The starting design is a nanobody modelled against the helical face of Stabilization protein from Rhizobium.

Target sequence: MKIRLTKRSAQQIETILEFIRDSSPTGASNVAARLDAVLTLLKEQPGAGRQTDIPTVRRLAITPYPYVLFYRLTESEVVILRVLHTSRRKAAG

Starting nanobody: QVQLVETGGGLVQTGGSLRLSCKASGRSFGIRNMGWFRQAPGKERDFVAKIKWAGGSTTYADSVKGRFTISRDNASNMVYLLMNNLKPEDTAVYYCAAGRPLLGDLTLPEEYDYWGQGTQVTVSS

The two are predicted to dock like this:
Amino acid sequence: MKIRLTKRSAQQIETILEFIRDSSPTGASNVAARLDAVLTLLKEQPGAGRQTDIPTVRRLAITPYPYVLFYRLTESEVVILRVLHTSRRKAAG
Amino acid sequence: QVQLVETGGGLVQTGGSLRLSCKASGRSFGIRNMGWFRQAPGKERDFVAKIKWAGGSTTYADSVKGRFTISRDNASNMVYLLMNNLKPEDTAVYYCAAGRPLLGDLTLPEEYDYWGQGTQVTVSS
């Protein structure tokens, strides 16, 4: 199944990784590798996330890091909508 | 924002070697996947090689596999393309490109956000 990032989610990922890199380049690399692994998982198992209160929107924790990924699952693709710090995820949930 | 400047192009004989360099400037270089593309006269811009930021995994076009090596040095904000055993078919303008921090096979030009101006490589018979 295809994965697509919205402009917003791509920007959120960039902002998160730049923030981490300022204090820990190794930490940013590790979070990026984990995010890549999660996206690869969703290609194979699009239903892996939990349903949210918003129809068609699912969420997946980016364990062990304090981030949550929100996505829409359609018939043909996984659309990554948001990537948020766990303290800020209320807007999607 | 990322700015990219390629150097190291030139004229070389068949069987020769060149190393292209790409100097990146900008805050987000260290979180972007990087690629090399090439464009011969009258042709579309073709994928050559890419290197992921996380883990440093590399991918090559079949036509250059075993001859070209992409590498990066995040401390100096450099990406390199070492080209060995060059052939006349390798003659092209070579472009360095910066993609999004994550995602994709990144083998299509549309998947890269930032591009250098290019450096000419000419391989004589």

Numbering runs sequentially along each chain, without an antibody scheme. In CDR1, Arg27 and Arg32 form salt bridges with target Asp22 and Glu14, Ser28 hydrogen-bonds to target Glu18, and Ile31 rests on the same helix. In CDR2, Lys52 pairs with target Asp36, while Trp53 lies across target Leu17, Ala28, Ser29 and Ala32. In CDR3, Pro101 meets target Glu14, and Leu102 and Leu103 cover a hydrophobic patch.

All structures and binding changes here are computed by a model, not measured. Each variant is compared with the template, the best design so far.

## Variant 1: A54Q

Problem: What does A54Q do in CDR2?

Solution: The modelled interface improves. Ala54 only grazes target Ser29 and Ala32, whereas the longer, polar glutamine hydrogen-bonds to the Ser29 backbone, which probably explains the gain. This becomes the template.

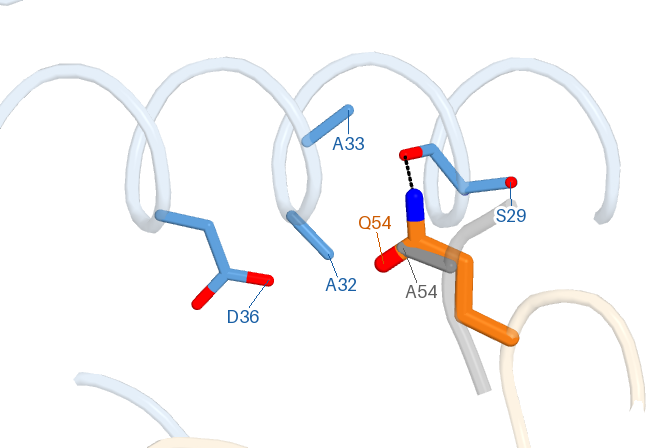
A54Q near target Ser29 and Ala32, with the old side chain gray, the new one orange and target residues blue. These views use one predicted model apiece and draw its polar contacts as dashes; some don't hold up in repeat predictions, and the text doesn't count them.

## Variant 2: S28T, R32F, P101G, T107I

Problem: How do S28T and R32F in CDR1 combine with P101G and T107I in CDR3?

Solution: The predicted effect is strongly negative, with no reliable pose. Phenylalanine cannot replace Arg32's salt bridge to target Glu14, and glycine lacks the ring that Pro101 now rests on target Leu17. Ser28 and Thr107 make little or no contact. No single mutation can be blamed.

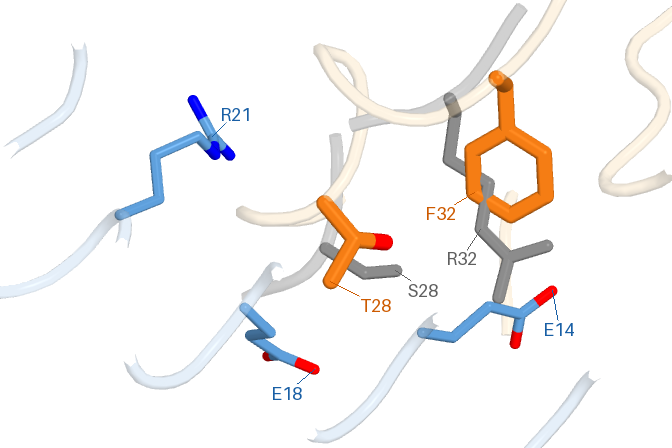
S28T and R32F beside target Glu14, Glu18 and Arg21.

## Variant 3: G30L, L102V

Problem: What if G30L enlarges a CDR1 residue while L102V shortens one in CDR3?

Solution: This variant is expected to be a weaker binder, and its placement is uncertain. Gly30 skims target Arg21, where leucine might crowd. Valine may also fall short of target Ile13, Ala32 and Leu35, which Leu102 covers. Either could be responsible.

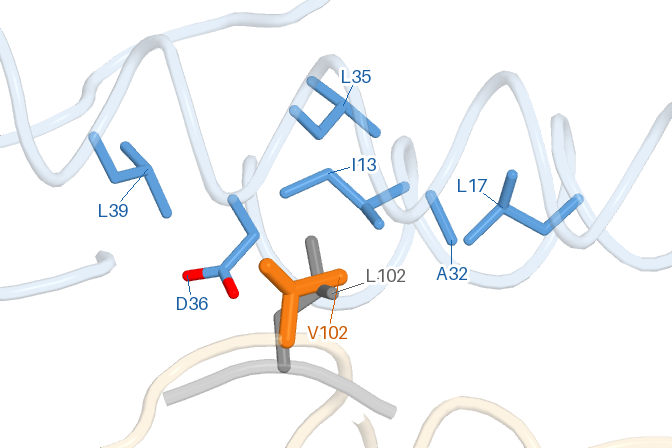
L102V among target Ile13, Ala32, Leu35 and Leu39.

## Variant 4: S28P

Problem: Does the rigid ring introduced by S28P matter in CDR1?

Solution: The score is essentially unchanged. Serine and proline both just brush target Glu18. Elsewhere, binder Arg27 gains a salt bridge to Glu18 and Trp53 loses contact with target Ser29, changes that may cancel. The template keeps serine.

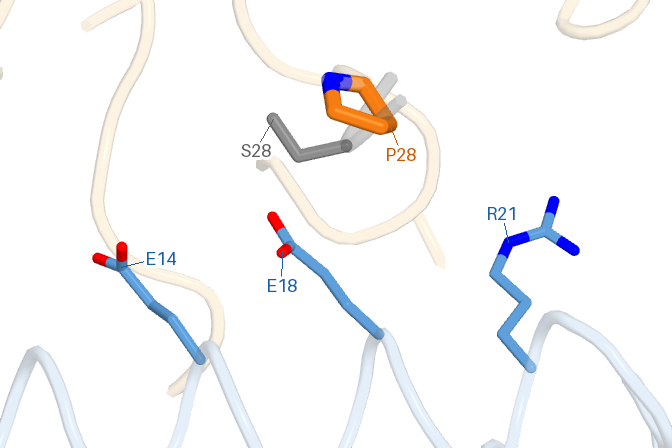
S28P near target Glu14, Glu18 and Arg21.

## Variant 5: I31V

Problem: What follows when I31V trims one carbon from a CDR1 side chain?

Solution: The variant is inferior by the score. Ile31 lies against target Glu14, Leu17 and Glu18. Valine keeps Leu17 and picks up Arg21 but leaves both glutamates. A new contact between binder Arg100 and target Ala10 apparently does not compensate.

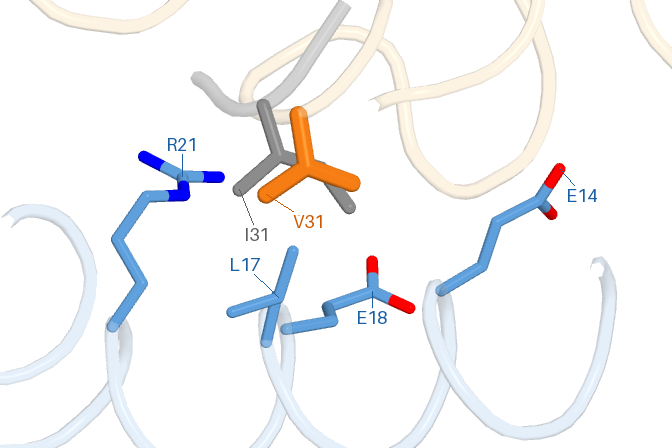
I31V against target Glu14, Leu17, Glu18 and Arg21.

## Variant 6: R32F

Problem: What does R32F do by itself in CDR1?

Solution: It is heavily disfavored by the calculation, which cannot settle on a binding pose. An uncharged aromatic ring offers target Glu14 no salt bridge. This mutation alone could account for the result of variant 2.

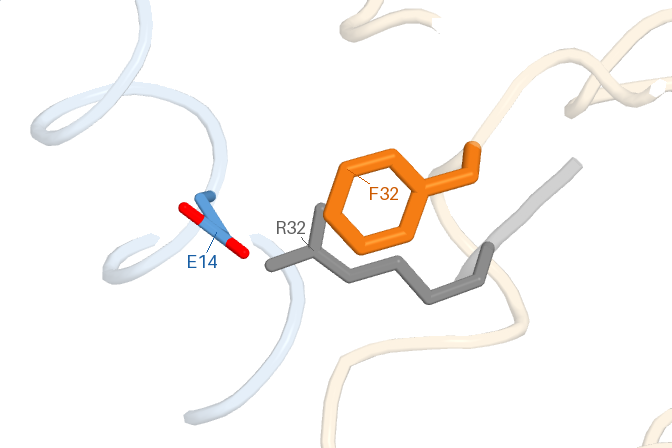
R32F beside target Glu14.

## Variant 7: S28T, R32Y, D105S, L106G

Problem: How does the template take S28T and R32Y in CDR1 with D105S and L106G in CDR3?

Solution: The modelled interface deteriorates sharply, leaving no trustworthy pose. Tyrosine can hydrogen-bond but lacks Arg32's charge for target Glu14. That is the likeliest cause, though not isolated here: Ser28 is peripheral, and Asp105 and Leu106 have no lasting target contact.

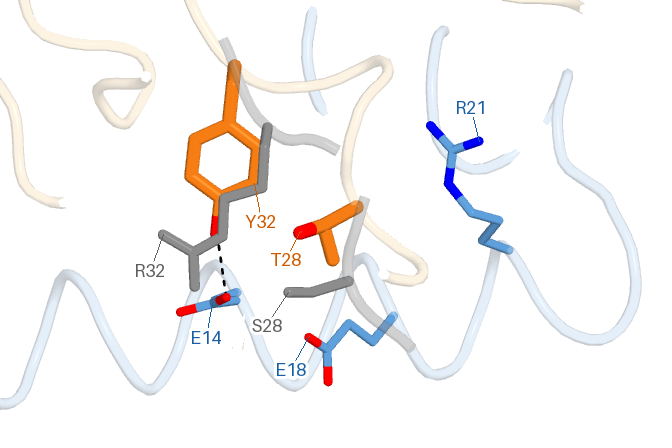
S28T and R32Y near target Glu14, Glu18 and Arg21.

## Variant 8: P101V

Problem: What happens when P101V swaps a CDR3 ring for a branched side chain?

Solution: The predicted effect is negative. Pro101 sits on target Leu17, while valine meets Ile13 and Glu14 instead. Losing the leucine contact, or proline's restraint on the loop, may outweigh the new packing.

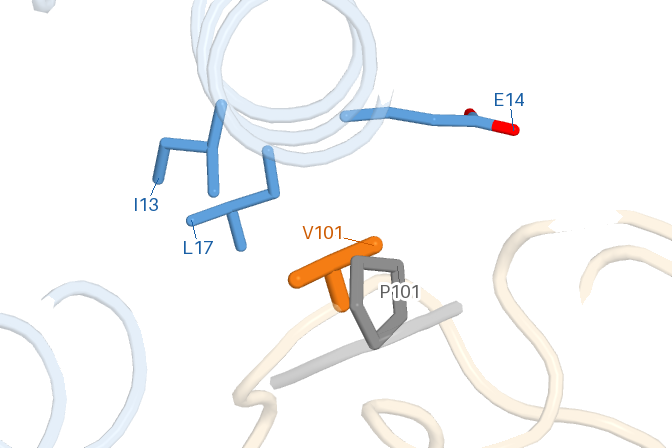
P101V beside target Ile13, Glu14 and Leu17.

## Variant 9: I31P

Problem: How does I31P fare in CDR1?

Solution: The variant is expected to be a much weaker binder, and the model cannot place it reliably. Proline probably cannot reproduce Ile31's fit against target Glu14, Leu17 and Glu18, and may distort the backbone next to binder Arg32.

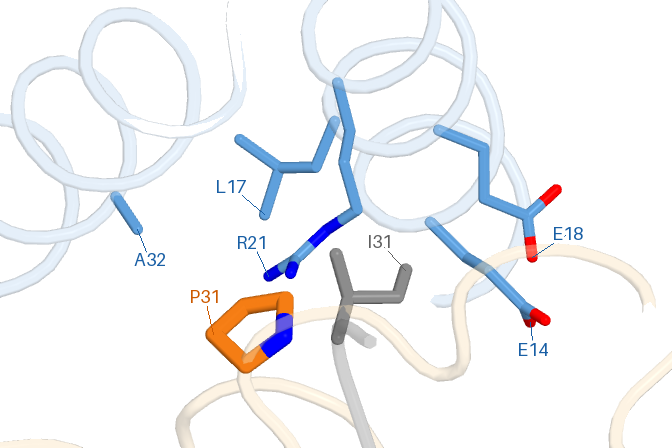
I31P facing target Glu14, Leu17 and Glu18.

## Variant 10: L102P

Problem: What about L102P, which places consecutive prolines in CDR3?

Solution: The calculation favors it, making it the new template. Pro102 keeps leucine's contacts with target Ile13, Ala32 and Leu35 and adds Leu39. A compact, rigid ring seems to suit this hydrophobic patch.

The rest of the binder shifts too. Ile31 and Trp53 gain target Arg21, and Gln54 gains Pro25. Meanwhile Trp53 leaves target Ala32, Pro101 leaves Leu17, and Leu103 leaves Leu5.

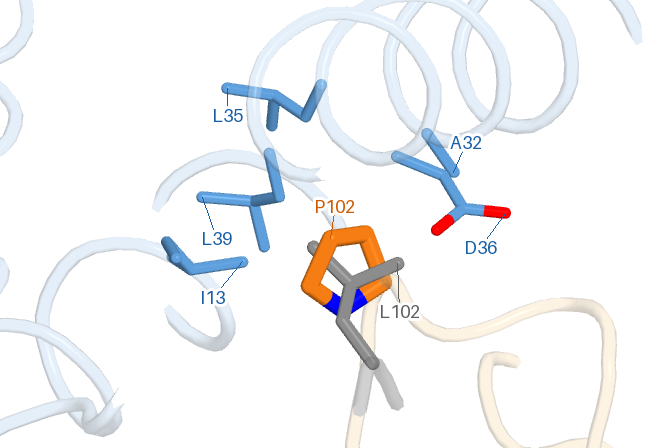
L102P among target Ile13, Ala32, Leu35 and Leu39.

## Variant 11: D113N

Problem: What comes of removing a negative charge from CDR3 with D113N?

Solution: The variant is far inferior by the score, with no dependable pose. Asp113 lies near the like-charged target Glu14, so neutralizing it might seem helpful. The contacts do not explain the result; perhaps aspartate supports the loop's shape.

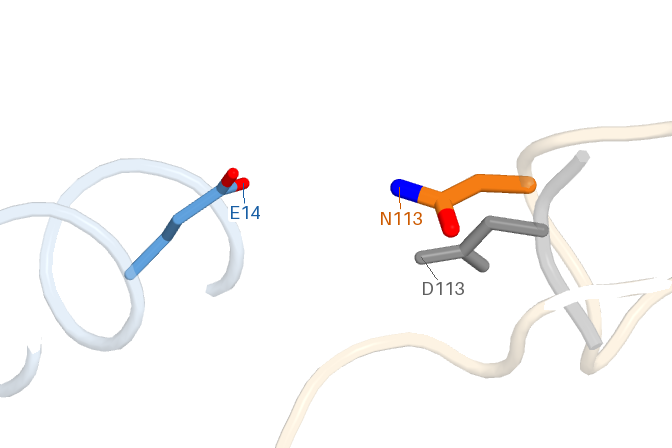
D113N near target Glu14.

## Variant 12: D105S

Problem: What does D105S do alone in CDR3?

Solution: The modelled interface deteriorates. Aspartate and serine both make only glancing contact with target Asp36, so the contacts offer no clear reason. The template keeps Asp105.

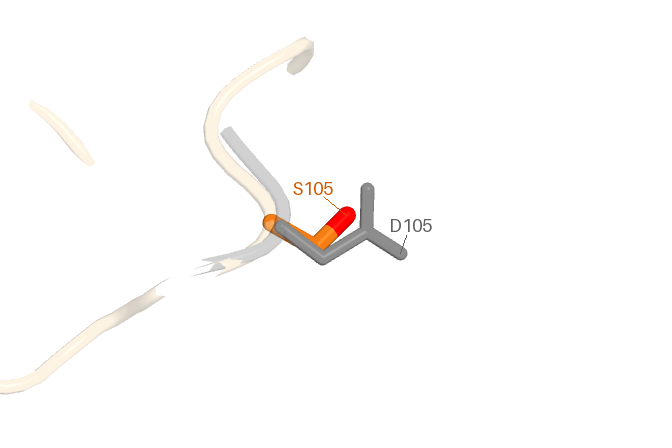
D105S, with no target residue close enough to be drawn.

## Variant 13: S28T, Q54A

Problem: What if S28T in CDR1 accompanies Q54A, a return to the original CDR2?

Solution: The pair is strongly disfavored by the calculation, and its pose is unresolved. Ser28's backbone now hydrogen-bonds to target Glu18, and a branched threonine could disturb that. Alanine is probably too short for Gln54's packing on target Pro25 and Ser29. Their effects cannot be separated.

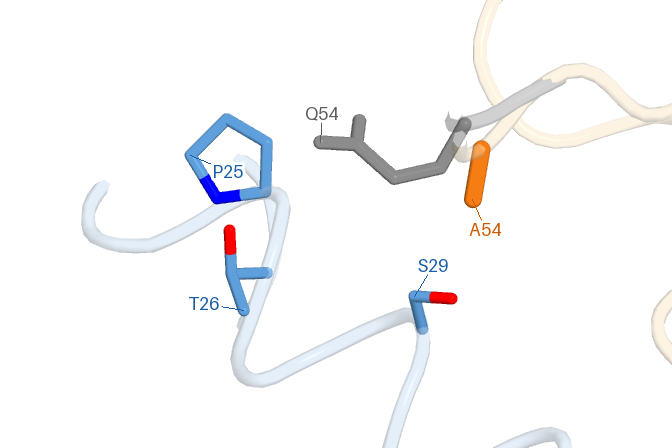
Q54A near target Pro25, Thr26 and Ser29, with the variant laid onto the earlier design's pose.

## Variant 14: P102S, D113G

Problem: How do two small CDR3 replacements, P102S and D113G, work together?

Solution: The predicted effect is severely negative, and no convincing pose emerges. Polar serine seems a poor substitute for Pro102 against target Ile13, Ala32, Leu35 and Leu39. However, Asp113, near target Glu14, has already proved sensitive, so either change could suffice.

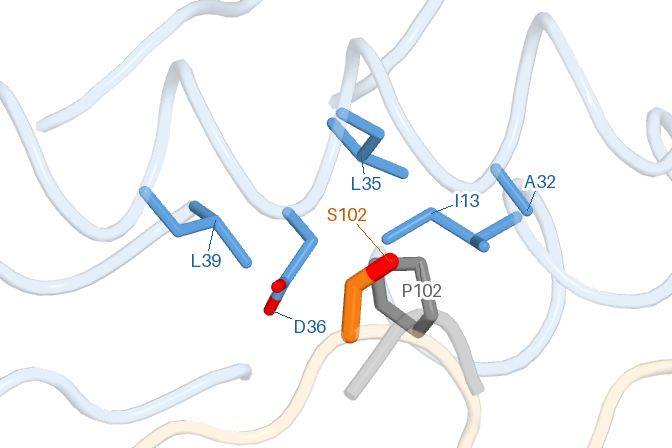
P102S facing target Ile13, Ala32, Leu35 and Leu39.

## Variant 15: S28K, I31V, R100I, L103M

Problem: What results from S28K and I31V in CDR1 with R100I and L103M in CDR3?

Solution: This variant is expected to be a stronger binder, and becomes the template. Ile100 settles on target Leu5, a hydrophobic partner where Arg100 had no stable contact. Met103 lightly touches target Ile3, Leu5 and Asp36, where Leu103 brushed Asp36 and Leu39.

Lys28 gives up the backbone hydrogen bond to target Glu18 but brings positive charge near Glu14 and Glu18. Val31, unlike in variant 5, keeps all of isoleucine's contacts. Binder Arg27 gains a salt bridge to Glu14, Arg32 adds packing against it, and Pro101 gains target Ile13. The credit belongs to the combination.

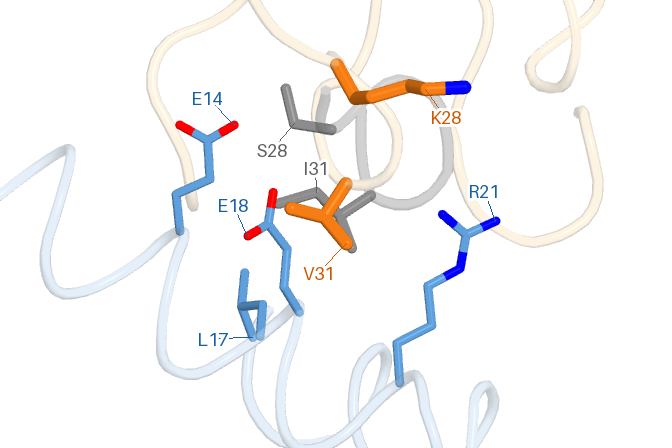
I31V and S28K along target Glu14, Leu17, Glu18 and Arg21.

## Variant 16: G30T, R32T, P101V, D113E

Problem: Where do G30T and R32T in CDR1, plus P101V and D113E in CDR3, lead?

Solution: The modelled interface deteriorates badly, and the pose becomes uncertain. Thr32 cannot form arginine's salt bridge with target Glu14. The other changes may disturb Gly30's backbone hydrogen bond to target Arg21 and Pro101's packing on Ile13 and Glu14, while Asp113 only skims Ala10. The loss cannot be assigned to one mutation.

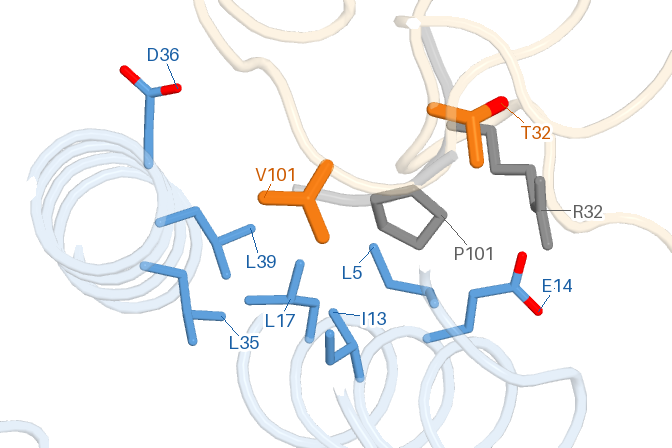
P101V and R32T near target Ile13, Glu14 and Leu17.

## Variant 17: G104S, D105S

Problem: What do neighboring serines, G104S and D105S, do in CDR3?

Solution: The pair is superior by the score and is carried forward. Gly104 hydrogen-bonds to target Asp36 through its backbone, whereas Ser104 does so with its side chain. Position 105 has no persistent contact before or after. The hydroxyl at 104 is a plausible source of the gain, but G104S is never tested alone.

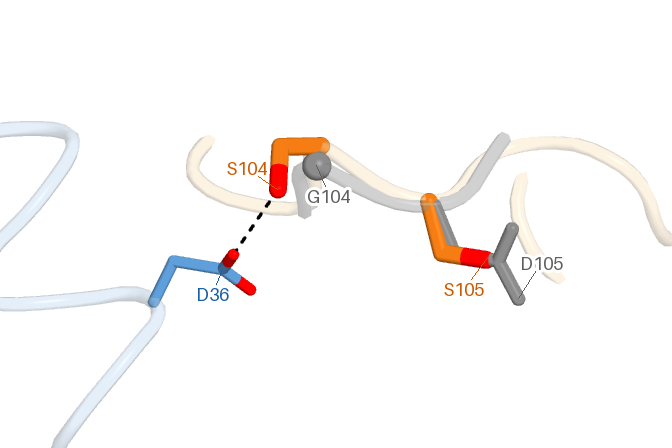
G104S and D105S near target Asp36.

## Variant 18: R32L

Problem: How does R32L, an aliphatic replacement in CDR1, compare?

Solution: The predicted effect is strongly negative, without a credible pose. Arg32 both packs against target Glu14 and pairs with its charge. Leucine could supply only the packing, which appears insufficient.

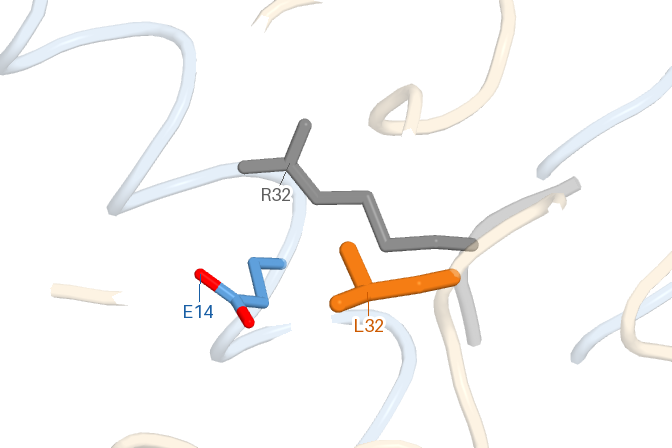
R32L beside target Glu14.

## Variant 19: R32K

Problem: And R32K, which keeps the positive charge at that position?

Solution: It is far inferior by the score, and again cannot be placed with confidence. Charge alone seems not to satisfy target Glu14. Arginine's reach and flat guanidinium group, which can donate several hydrogen bonds, probably matter too.

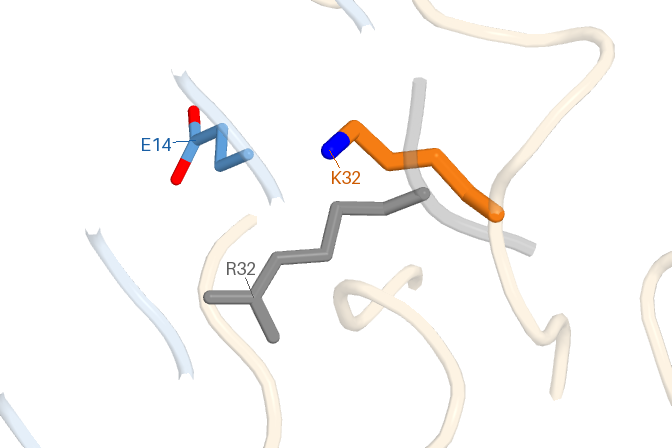
R32K beside target Glu14.

## What the target wants

The best design is variant 17, carrying S28K, I31V, A54Q, R100I, L102P, L103M, G104S and D105S. It scores far above the start, with a confidently modelled interface.

Final nanobody: QVQLVETGGGLVQTGGSLRLSCKASGRKFGVRNMGWFRQAPGKERDFVAKIKWQGGSTTYADSVKGRFTISRDNASNMVYLLMNNLKPEDTAVYYCAAGIPPMSSLTLPEEYDYWGQGTQVTVSS

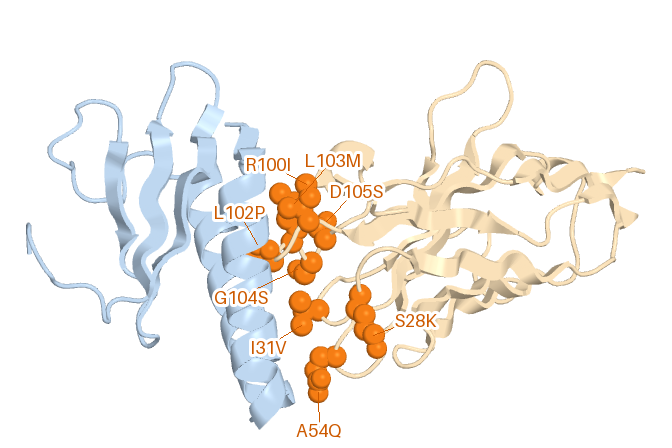
The final complex, with the target pale blue, the binder pale orange and side chains that differ from the start as orange spheres.

The predictions favor arginine at binder position 32, paired with target Glu14 and joined there by Arg27. Alongside, Gly30 hydrogen-bonds to target Arg21, and position 31 wants a branched hydrophobic residue over Leu17, with valine favored only in combination. In CDR2, Trp53 covers target Arg21, Ala28 and Ser29, and glutamine at 54 reaches Pro25 and Ser29.

In CDR3, the favored design lays compact hydrophobic side chains on the target's nonpolar patch: Ile100 on Leu5, Pro101 on Ile13, and Pro102 across Ile13, Ala32, Leu35 and Leu39. At the edge, Ser104 offers a hydroxyl to target Asp36.

The predictions argue against replacing binder Arg32, even with lysine, and against proline at 31 or valine at 101. Asp113 is also best left alone, although its contacts do not show why.